# Minibinder edits against an HTH arsR-type domain-containing protein

Target, an HTH arsR-type domain-containing protein: MIGQQKIQTKDPAVRIYKALANPTRLSLVRKLADKPRGEDGGELCAKSLLSQPTMSHHLAKLVEAGIVIESKYITRKSYILNRKLLAINGIDVNRL

Starting binder: GSEESLEERFERFLKRFEKIQRELAKNGKGSPEENRRLISQLQTMFAQFVAEMEEEEKRKKKN

The two are predicted to dock like this:
């Protein structure tokens, strides 16, 4: 189903908090906070005990919100927190 | 009363917050201190939301 949206959420703080207001996504962010250089997607999936499609769904939400940066190398993906964006919006990842 | 999830309650708060921030930014009248205060309120509400989620999960985590 293709929906059209005219609603613009331009405030990055609102987008960030909306994406973090989910237990699974908050847990993923906490795991990434322990990895300043990022985490491999397979490792993150194993640590989270989530299925790959479930993890991918939640990570996509975090990437869309700017909270997480996804990097691709051939067939592997890695994820790292956008700590600068989070700090500008008043989120200290060490206190999540 | 009817049981609104914590996530739904927080989303309603965020919508109100977004409206206030939009008004302040568009008018150019909001002081930096007021914007800082609004962000601080959002942080506090989010911290409370997280604490409640985690307490709920821990209480349900009987062995």
């Amino acid at each position: 189903m293709i929906g059209q949206q005219k609603i613009q959420t331009k405030d990055p703080a609102v987008r960030i908090y909306k994406a973090l207001a989910n237990p699974t996504r908050l847990s993923l962010v906490r795991k990434l906070a322990d990895k300043p250089r990022g985490e491999d997607g397979g490792e993150l999936c194993a640590k989270s005990l989530l299925s790959q499609p479930t993890m991918s769904h939640h990570l996509a939400k975090l990437v869309e919100a700017g909270i997480v940066i996804e990097s691709k190398y051939i067939t592997r993906k890695s994820y790292i927190l956008n700590r600068k964006l989070l700090a500008i919006n008043g989120i200290d990842v060490n206190r999540l | 009363g009817s049981e609104e999830s914590l996530e739904e309650r927080f989303e309603r708060f965020l919508k109100r917050f977004e409206k206030i921030q939009r008004e302040l930014a568009k008018n150019g009248k909001g002081s930096p201190e007021e914007n800082r205060r609004l962000i601080s309120q959002l942080q506090t509400m989010f911290a409370q939301f997280v604490a409640e989620m985690e307490e709920e999960e821990k209480r349900k985590k009987k062995n």

Every structure and outcome here is computed, and none is measured.

## Glu7Asn/Leu14Val

In what direction, if any, would Glu7Asn/Leu14Val move predicted binding? Downward. In the parent, here the starting design, binder Leu14 rests against target Tyr17 and Lys18, while Glu7 only grazes target Ala21 and Asn22. The variant cannot be placed reliably on the target. The shorter valine may leave a gap, but neither edit is tested alone.

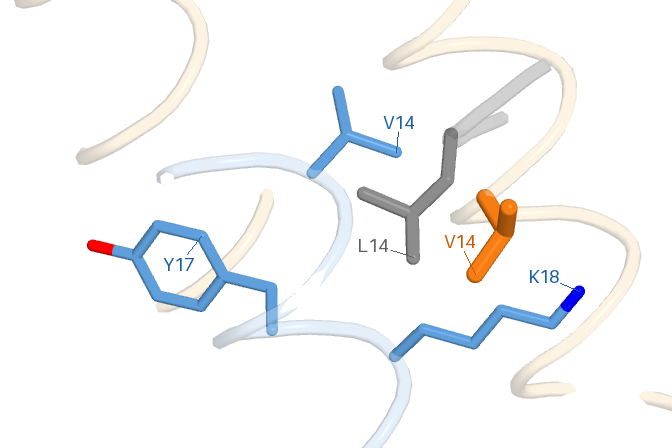
Leu14Val is overlaid on the parent's pose, with the old side chain gray, the new one orange, and target Val14, Tyr17 and Lys18 blue. In every panel, a dashed line is a polar contact in that particular model; the text counts only contacts that most of the models share.

## Phe46Ser/Phe49Met

What is the expected affinity change for Phe46Ser/Phe49Met? A decrease. Binder Phe46 lies against target Tyr17, Leu20 and Leu96, and Phe49 against target Ala21. No dependable pose emerges after the edits. A small, polar serine probably cannot cover that hydrophobic patch, though the methionine may contribute too.

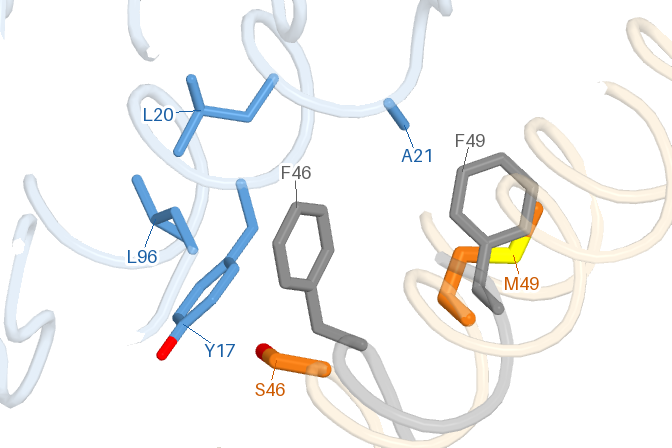
Phe46Ser/Phe49Met is overlaid on the parent's pose beside target Tyr17, Leu20, Ala21 and Leu96.

## Phe49Tyr

Would Phe49Tyr hurt the binder's grip on the target? No, binding is predicted to hold about steady. Either ring meets target Ala21, so the added hydroxyl seems to be tolerated without adding anything. The edit is not kept.

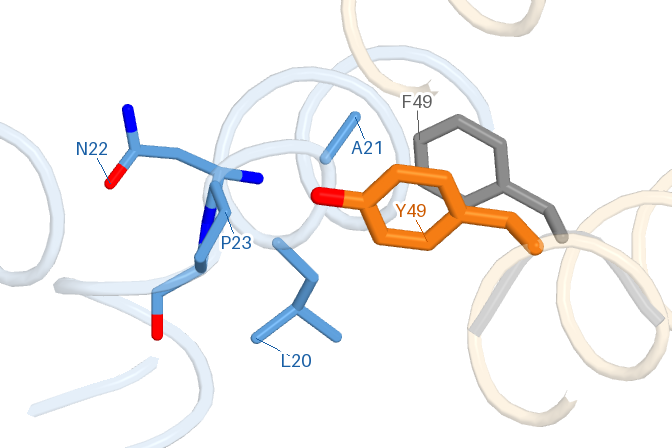
Phe49Tyr appears with target Leu20, Ala21, Asn22 and Pro23.

## Glu18Leu

Which way, if at all, would Glu18Leu shift modelled binding? Downward. Binder Glu18 only brushes target Gln8, Thr9 and Val14, yet the leucine variant has no convincing pose. A polar side chain may suit this edge of the interface, but such light contacts do not explain the loss.

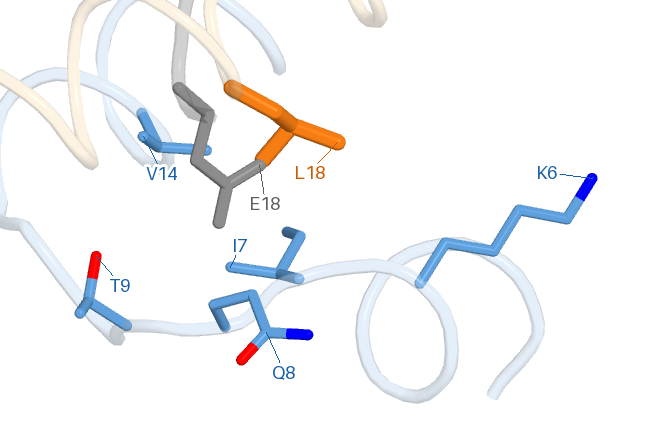
Glu18Leu is shown near target Gln8, Thr9 and Val14.

## Gln21Lys

How is affinity expected to respond to Gln21Lys? It increases. Gln21, on the binder's first helix, hydrogen-bonds to target Asp11. Lysine lies against the same aspartate and forms a salt bridge, so pairing opposite charges is the likely benefit. This variant becomes the parent.

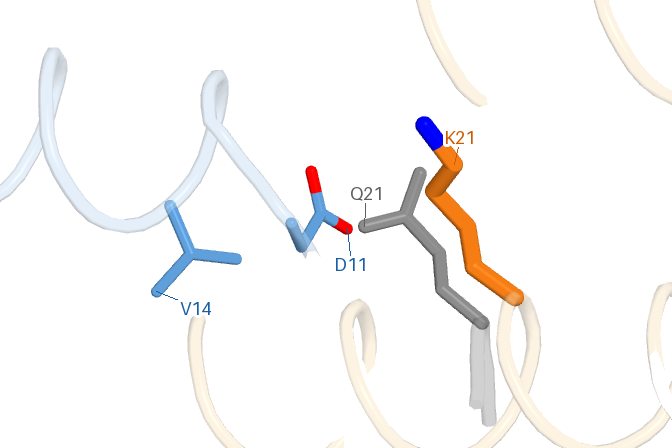
Gln21Lys appears with target Asp11 and Val14.

## Leu42Phe/Phe46Tyr

Would Leu42Phe/Phe46Tyr loosen the binder's hold? Yes, predicted binding weakens greatly. On the parent's second helix, Leu42 meets target Tyr17, and Phe46 meets target Tyr17, Leu20 and Ala21. The variant's placement is uncertain. Extra bulk may crowd target Tyr17, or the new hydroxyl may be buried without a partner; the trial cannot separate the two.

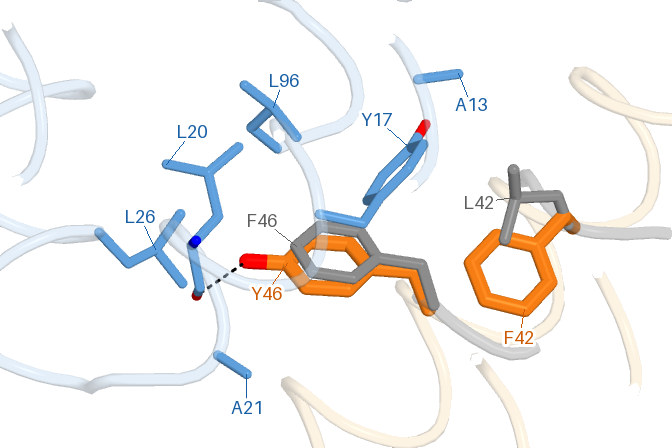
Leu42Phe/Phe46Tyr is shown among target residues including Tyr17, Leu20, Ala21 and Leu96.

## Phe17His

In what direction, if any, would Phe17His move computed binding? Downward. Binder Phe17 has no stable target contact, whereas histidine touches target Ala13 and Asn89 and hydrogen-bonds to the latter's backbone. The binder shifts, gaining contacts through Phe10, Phe13 and Lys21. However, its Leu14 leaves target Lys18, its Leu42 leaves target Tyr17, and its Gln43 loses a hydrogen bond to the backbone of target Gly90. The gains apparently fail to offset the losses.

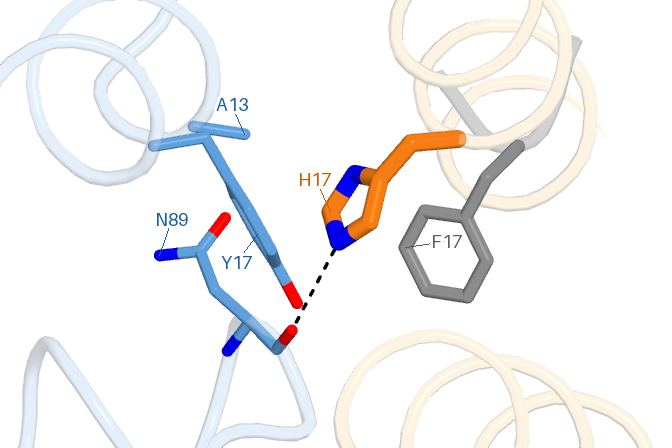
Phe17His appears with target Ala13, Tyr17 and Asn89, with the parent overlaid on the new pose.

## Phe17Asn/Glu18Lys

What is the expected affinity change for Phe17Asn/Glu18Lys? A decrease. The parent's Glu18 hydrogen-bonds to target Thr9, but neither new residue holds a target contact. The binder moves, making new contacts with target Lys18 and Val14 while losing the salt bridge to target Asp11, the hydrogen bond to target Gly90, and Leu14's contact with target Lys18. The lost polar pairings may explain the decline.

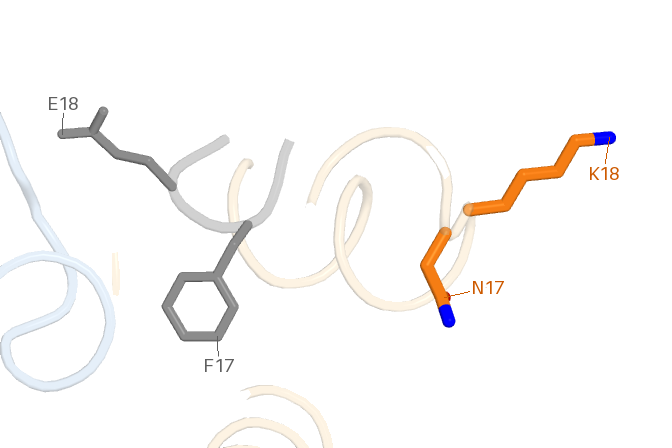
Phe17Asn/Glu18Lys is shown with the parent overlaid on the new pose and no target residue near enough to draw.

## Phe10His

Would Phe10His hurt the binder's grip? Yes, it is predicted to weaken binding sharply. Phe10, on the binder's first helix, sits against target Tyr17 and Ala21, and with histidine no trustworthy pose is found. The smaller, more polar ring probably suits this nonpolar surface poorly.

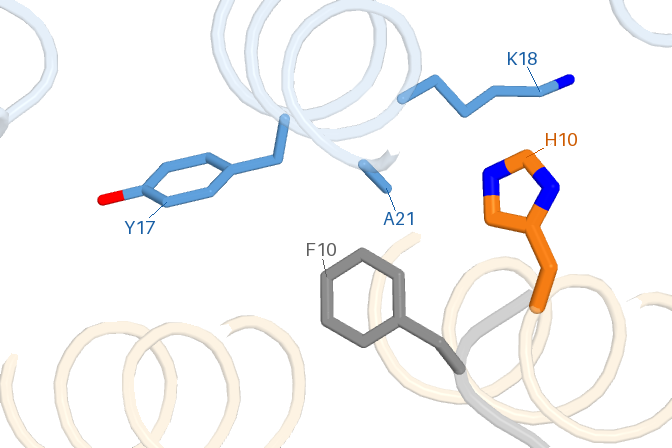
Phe10His is overlaid on the parent's pose beside target Tyr17, Lys18 and Ala21.

## Phe10Met

Which way, if at all, would Phe10Met move predicted binding? Steeply downward. The ring facing target Tyr17 and Ala21 is again removed, and the pose again becomes uncertain. Methionine is nonpolar but flexible, so together with the histidine result, this suggests a need for both hydrophobicity and a flat ring.

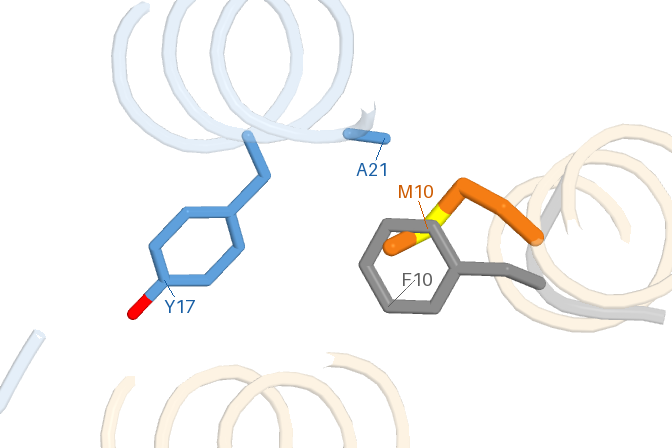
Phe10Met appears with target Tyr17 and Ala21.

## Leu14Glu/Glu18Ser

What affinity change is expected from Leu14Glu/Glu18Ser? A large decrease. In the parent, Leu14 contacts target Tyr17 and Lys18, and Glu18 hydrogen-bonds to target Thr9. The variant has no well-defined placement. Burying a charge where leucine sat is probably costly, and serine may be too short to reach the threonine.

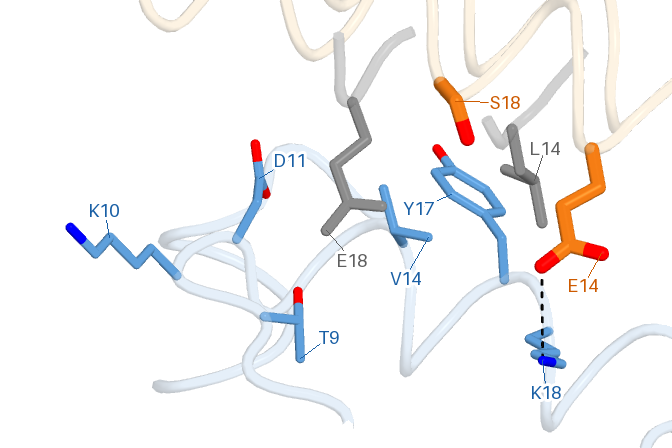
Leu14Glu/Glu18Ser is shown near target Thr9, Val14, Tyr17 and Lys18.

## Leu42Ile

Would Leu42Ile weaken the binder's hold? No, it greatly improves predicted binding. Binder Leu42 presses against target Tyr17, which isoleucine only skims. Elsewhere, binder Phe10, Phe13 and Phe17 gain contacts with target Lys18, Tyr17 and Asp11, respectively, while Leu14 loses target Lys18. Isoleucine branches closer to the backbone, which may leave room for the first helix's rings to settle in. This variant becomes the parent.

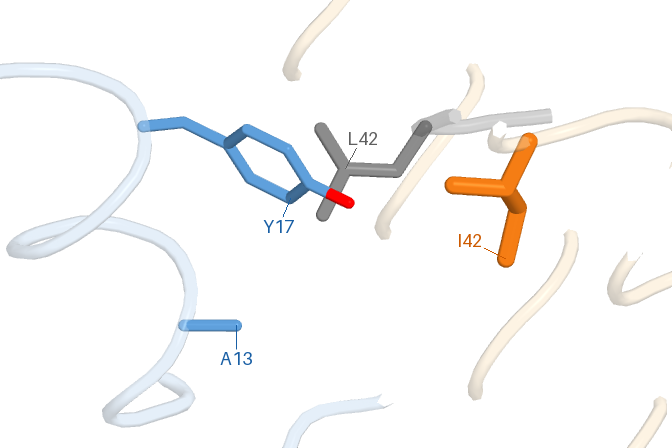
Leu42Ile appears with target Ala13 and Tyr17.

## Phe17Ala/Ile39Leu

In what direction, if any, would Phe17Ala/Ile39Leu move modelled binding? Upward. Binder Phe17 now contacts target Asp11, Ala13, Val14 and Tyr17, while alanine only grazes that tyrosine. Binder Ile39 has no lasting target contact, but leucine reaches target Asn89 and Gly90.

Binder Lys21 trades its salt bridge for a hydrogen bond to target Asn89, Leu14 gains target Tyr17, and Ile42 gains target Gly90. Binder Gln43 loses hydrogen bonds to target Gly90 and Arg95. A closer fit around target Asn89 may outweigh the losses, though neither edit can be credited alone. Both pass into the new parent.

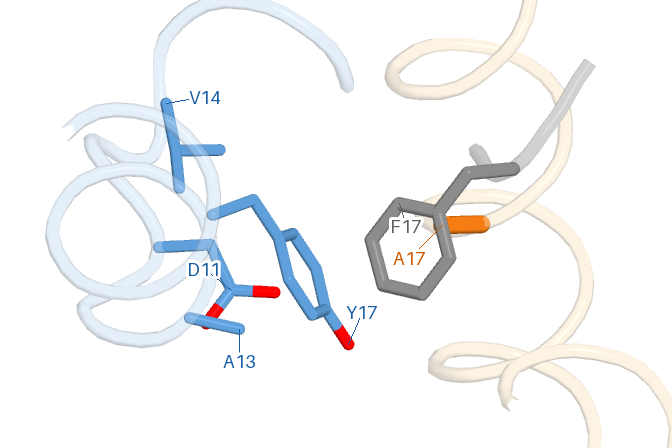
Phe17Ala appears with target Asp11, Ala13, Val14 and Tyr17.

## Gln43Thr

What is the expected affinity change for Gln43Thr? None to speak of. Threonine keeps glutamine's contact with target Arg95 and adds a hydrogen bond to the backbone of target Gly90, while binder Phe46 gains target Tyr17. The new bond may merely replace one to water. The parent keeps Gln43.

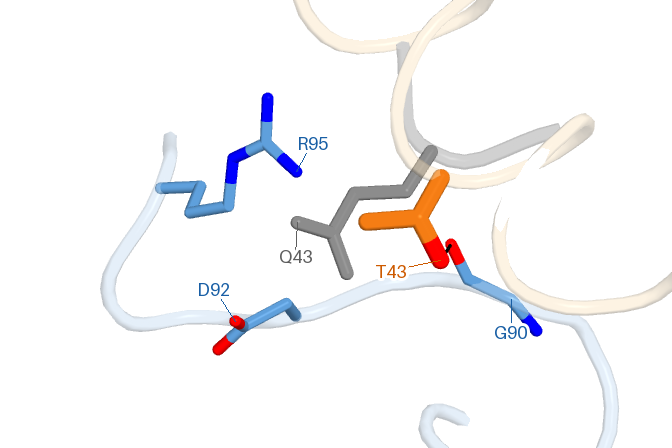
Gln43Thr is shown with target Gly90, Asp92 and Arg95.

## Phe46Val/Met53Phe

Would Phe46Val/Met53Phe hurt the binder's grip? Yes, computed binding is far weaker. Binder Phe46 nestles against target Leu20, Ile91 and Leu96, and Met53 runs along target Ala21, Asn22 and Pro23. The variant yields no reliable pose. Valine may underfill the hydrophobic patch, and a rigid ring may not fit where methionine bends.

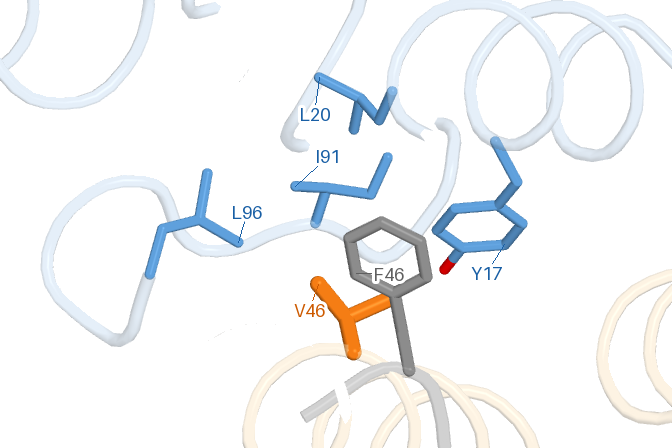
Phe46Val appears with target Tyr17, Leu20, Ile91 and Leu96.

## Phe10Gln/Phe13Ile

Which way, if at all, would Phe10Gln/Phe13Ile shift predicted binding? Sharply downward. Binder Phe10 covers target Tyr17, Lys18 and Ala21, and Phe13 meets the same tyrosine. Without these rings, the binder's position is unresolved. The earlier single edits suggest that losing Phe10 could suffice, leaving the role of Phe13 unsettled.

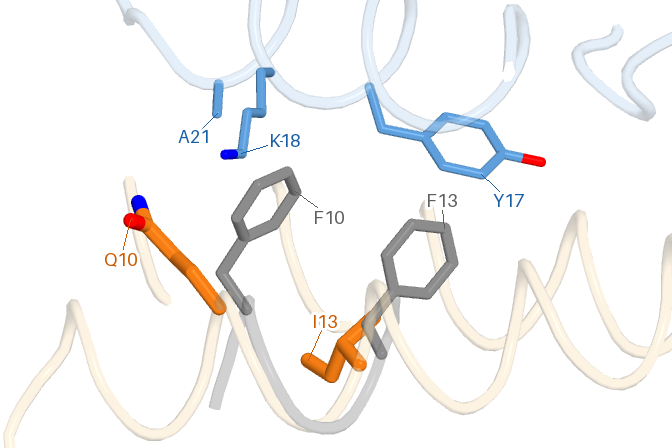
Phe10Gln/Phe13Ile is shown with target Tyr17, Lys18 and Ala21.

## The resulting design

The best design carries Phe17Ala/Gln21Lys/Ile39Leu/Leu42Ile. It is predicted to bind far better than the starting design, and its interface is modelled with confidence.

Final binder: GSEESLEERFERFLKRAEKIKRELAKNGKGSPEENRRLLSQIQTMFAQFVAEMEEEEKRKKKN

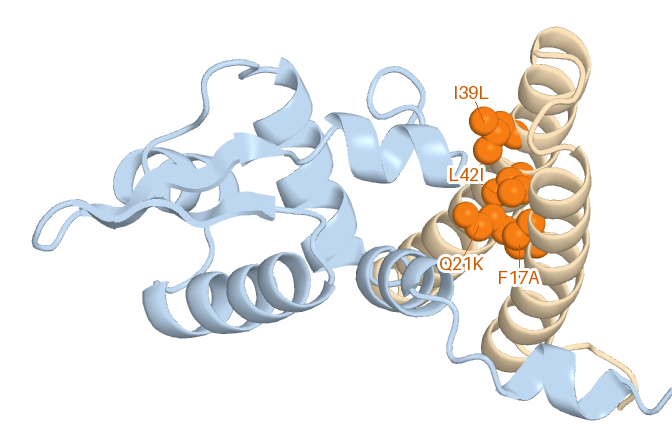
The whole final complex shows the target in pale blue, the binder in pale orange, and side chains changed from the start as orange spheres.

## What this target wants from a binder

The predictions favor a hydrophobic face spread over two helices. On the binder's first helix, Phe10, Phe13 and Leu14 gather around target Tyr17. Phe10 has the clearest support, since both single replacements fare far worse. On the second helix, Phe46 covers target Leu20, Ile91 and Leu96. Every variant replacing binder Leu14 or Phe46 fares worse, although each includes another edit. Binder position 42 prefers isoleucine to leucine, and position 49 accepts phenylalanine or tyrosine.

Around this core, the predictions favor lysine at binder position 21, glutamate at 18, and alanine at 17 paired with leucine at 39. Position 43 takes glutamine or threonine. Binder Val50 against target Leu26, and the salt bridge from binder Glu54 to target Arg30, appear in both the starting and final designs but are untested.

The models argue against shrinking the core aromatics or making them polar, and, less directly, against charge at binder position 14 or added bulk at 42 and 46 together. An extra hydrogen bond alone does not ensure better predicted binding, so each edit is best judged by how the whole interface fits afterward.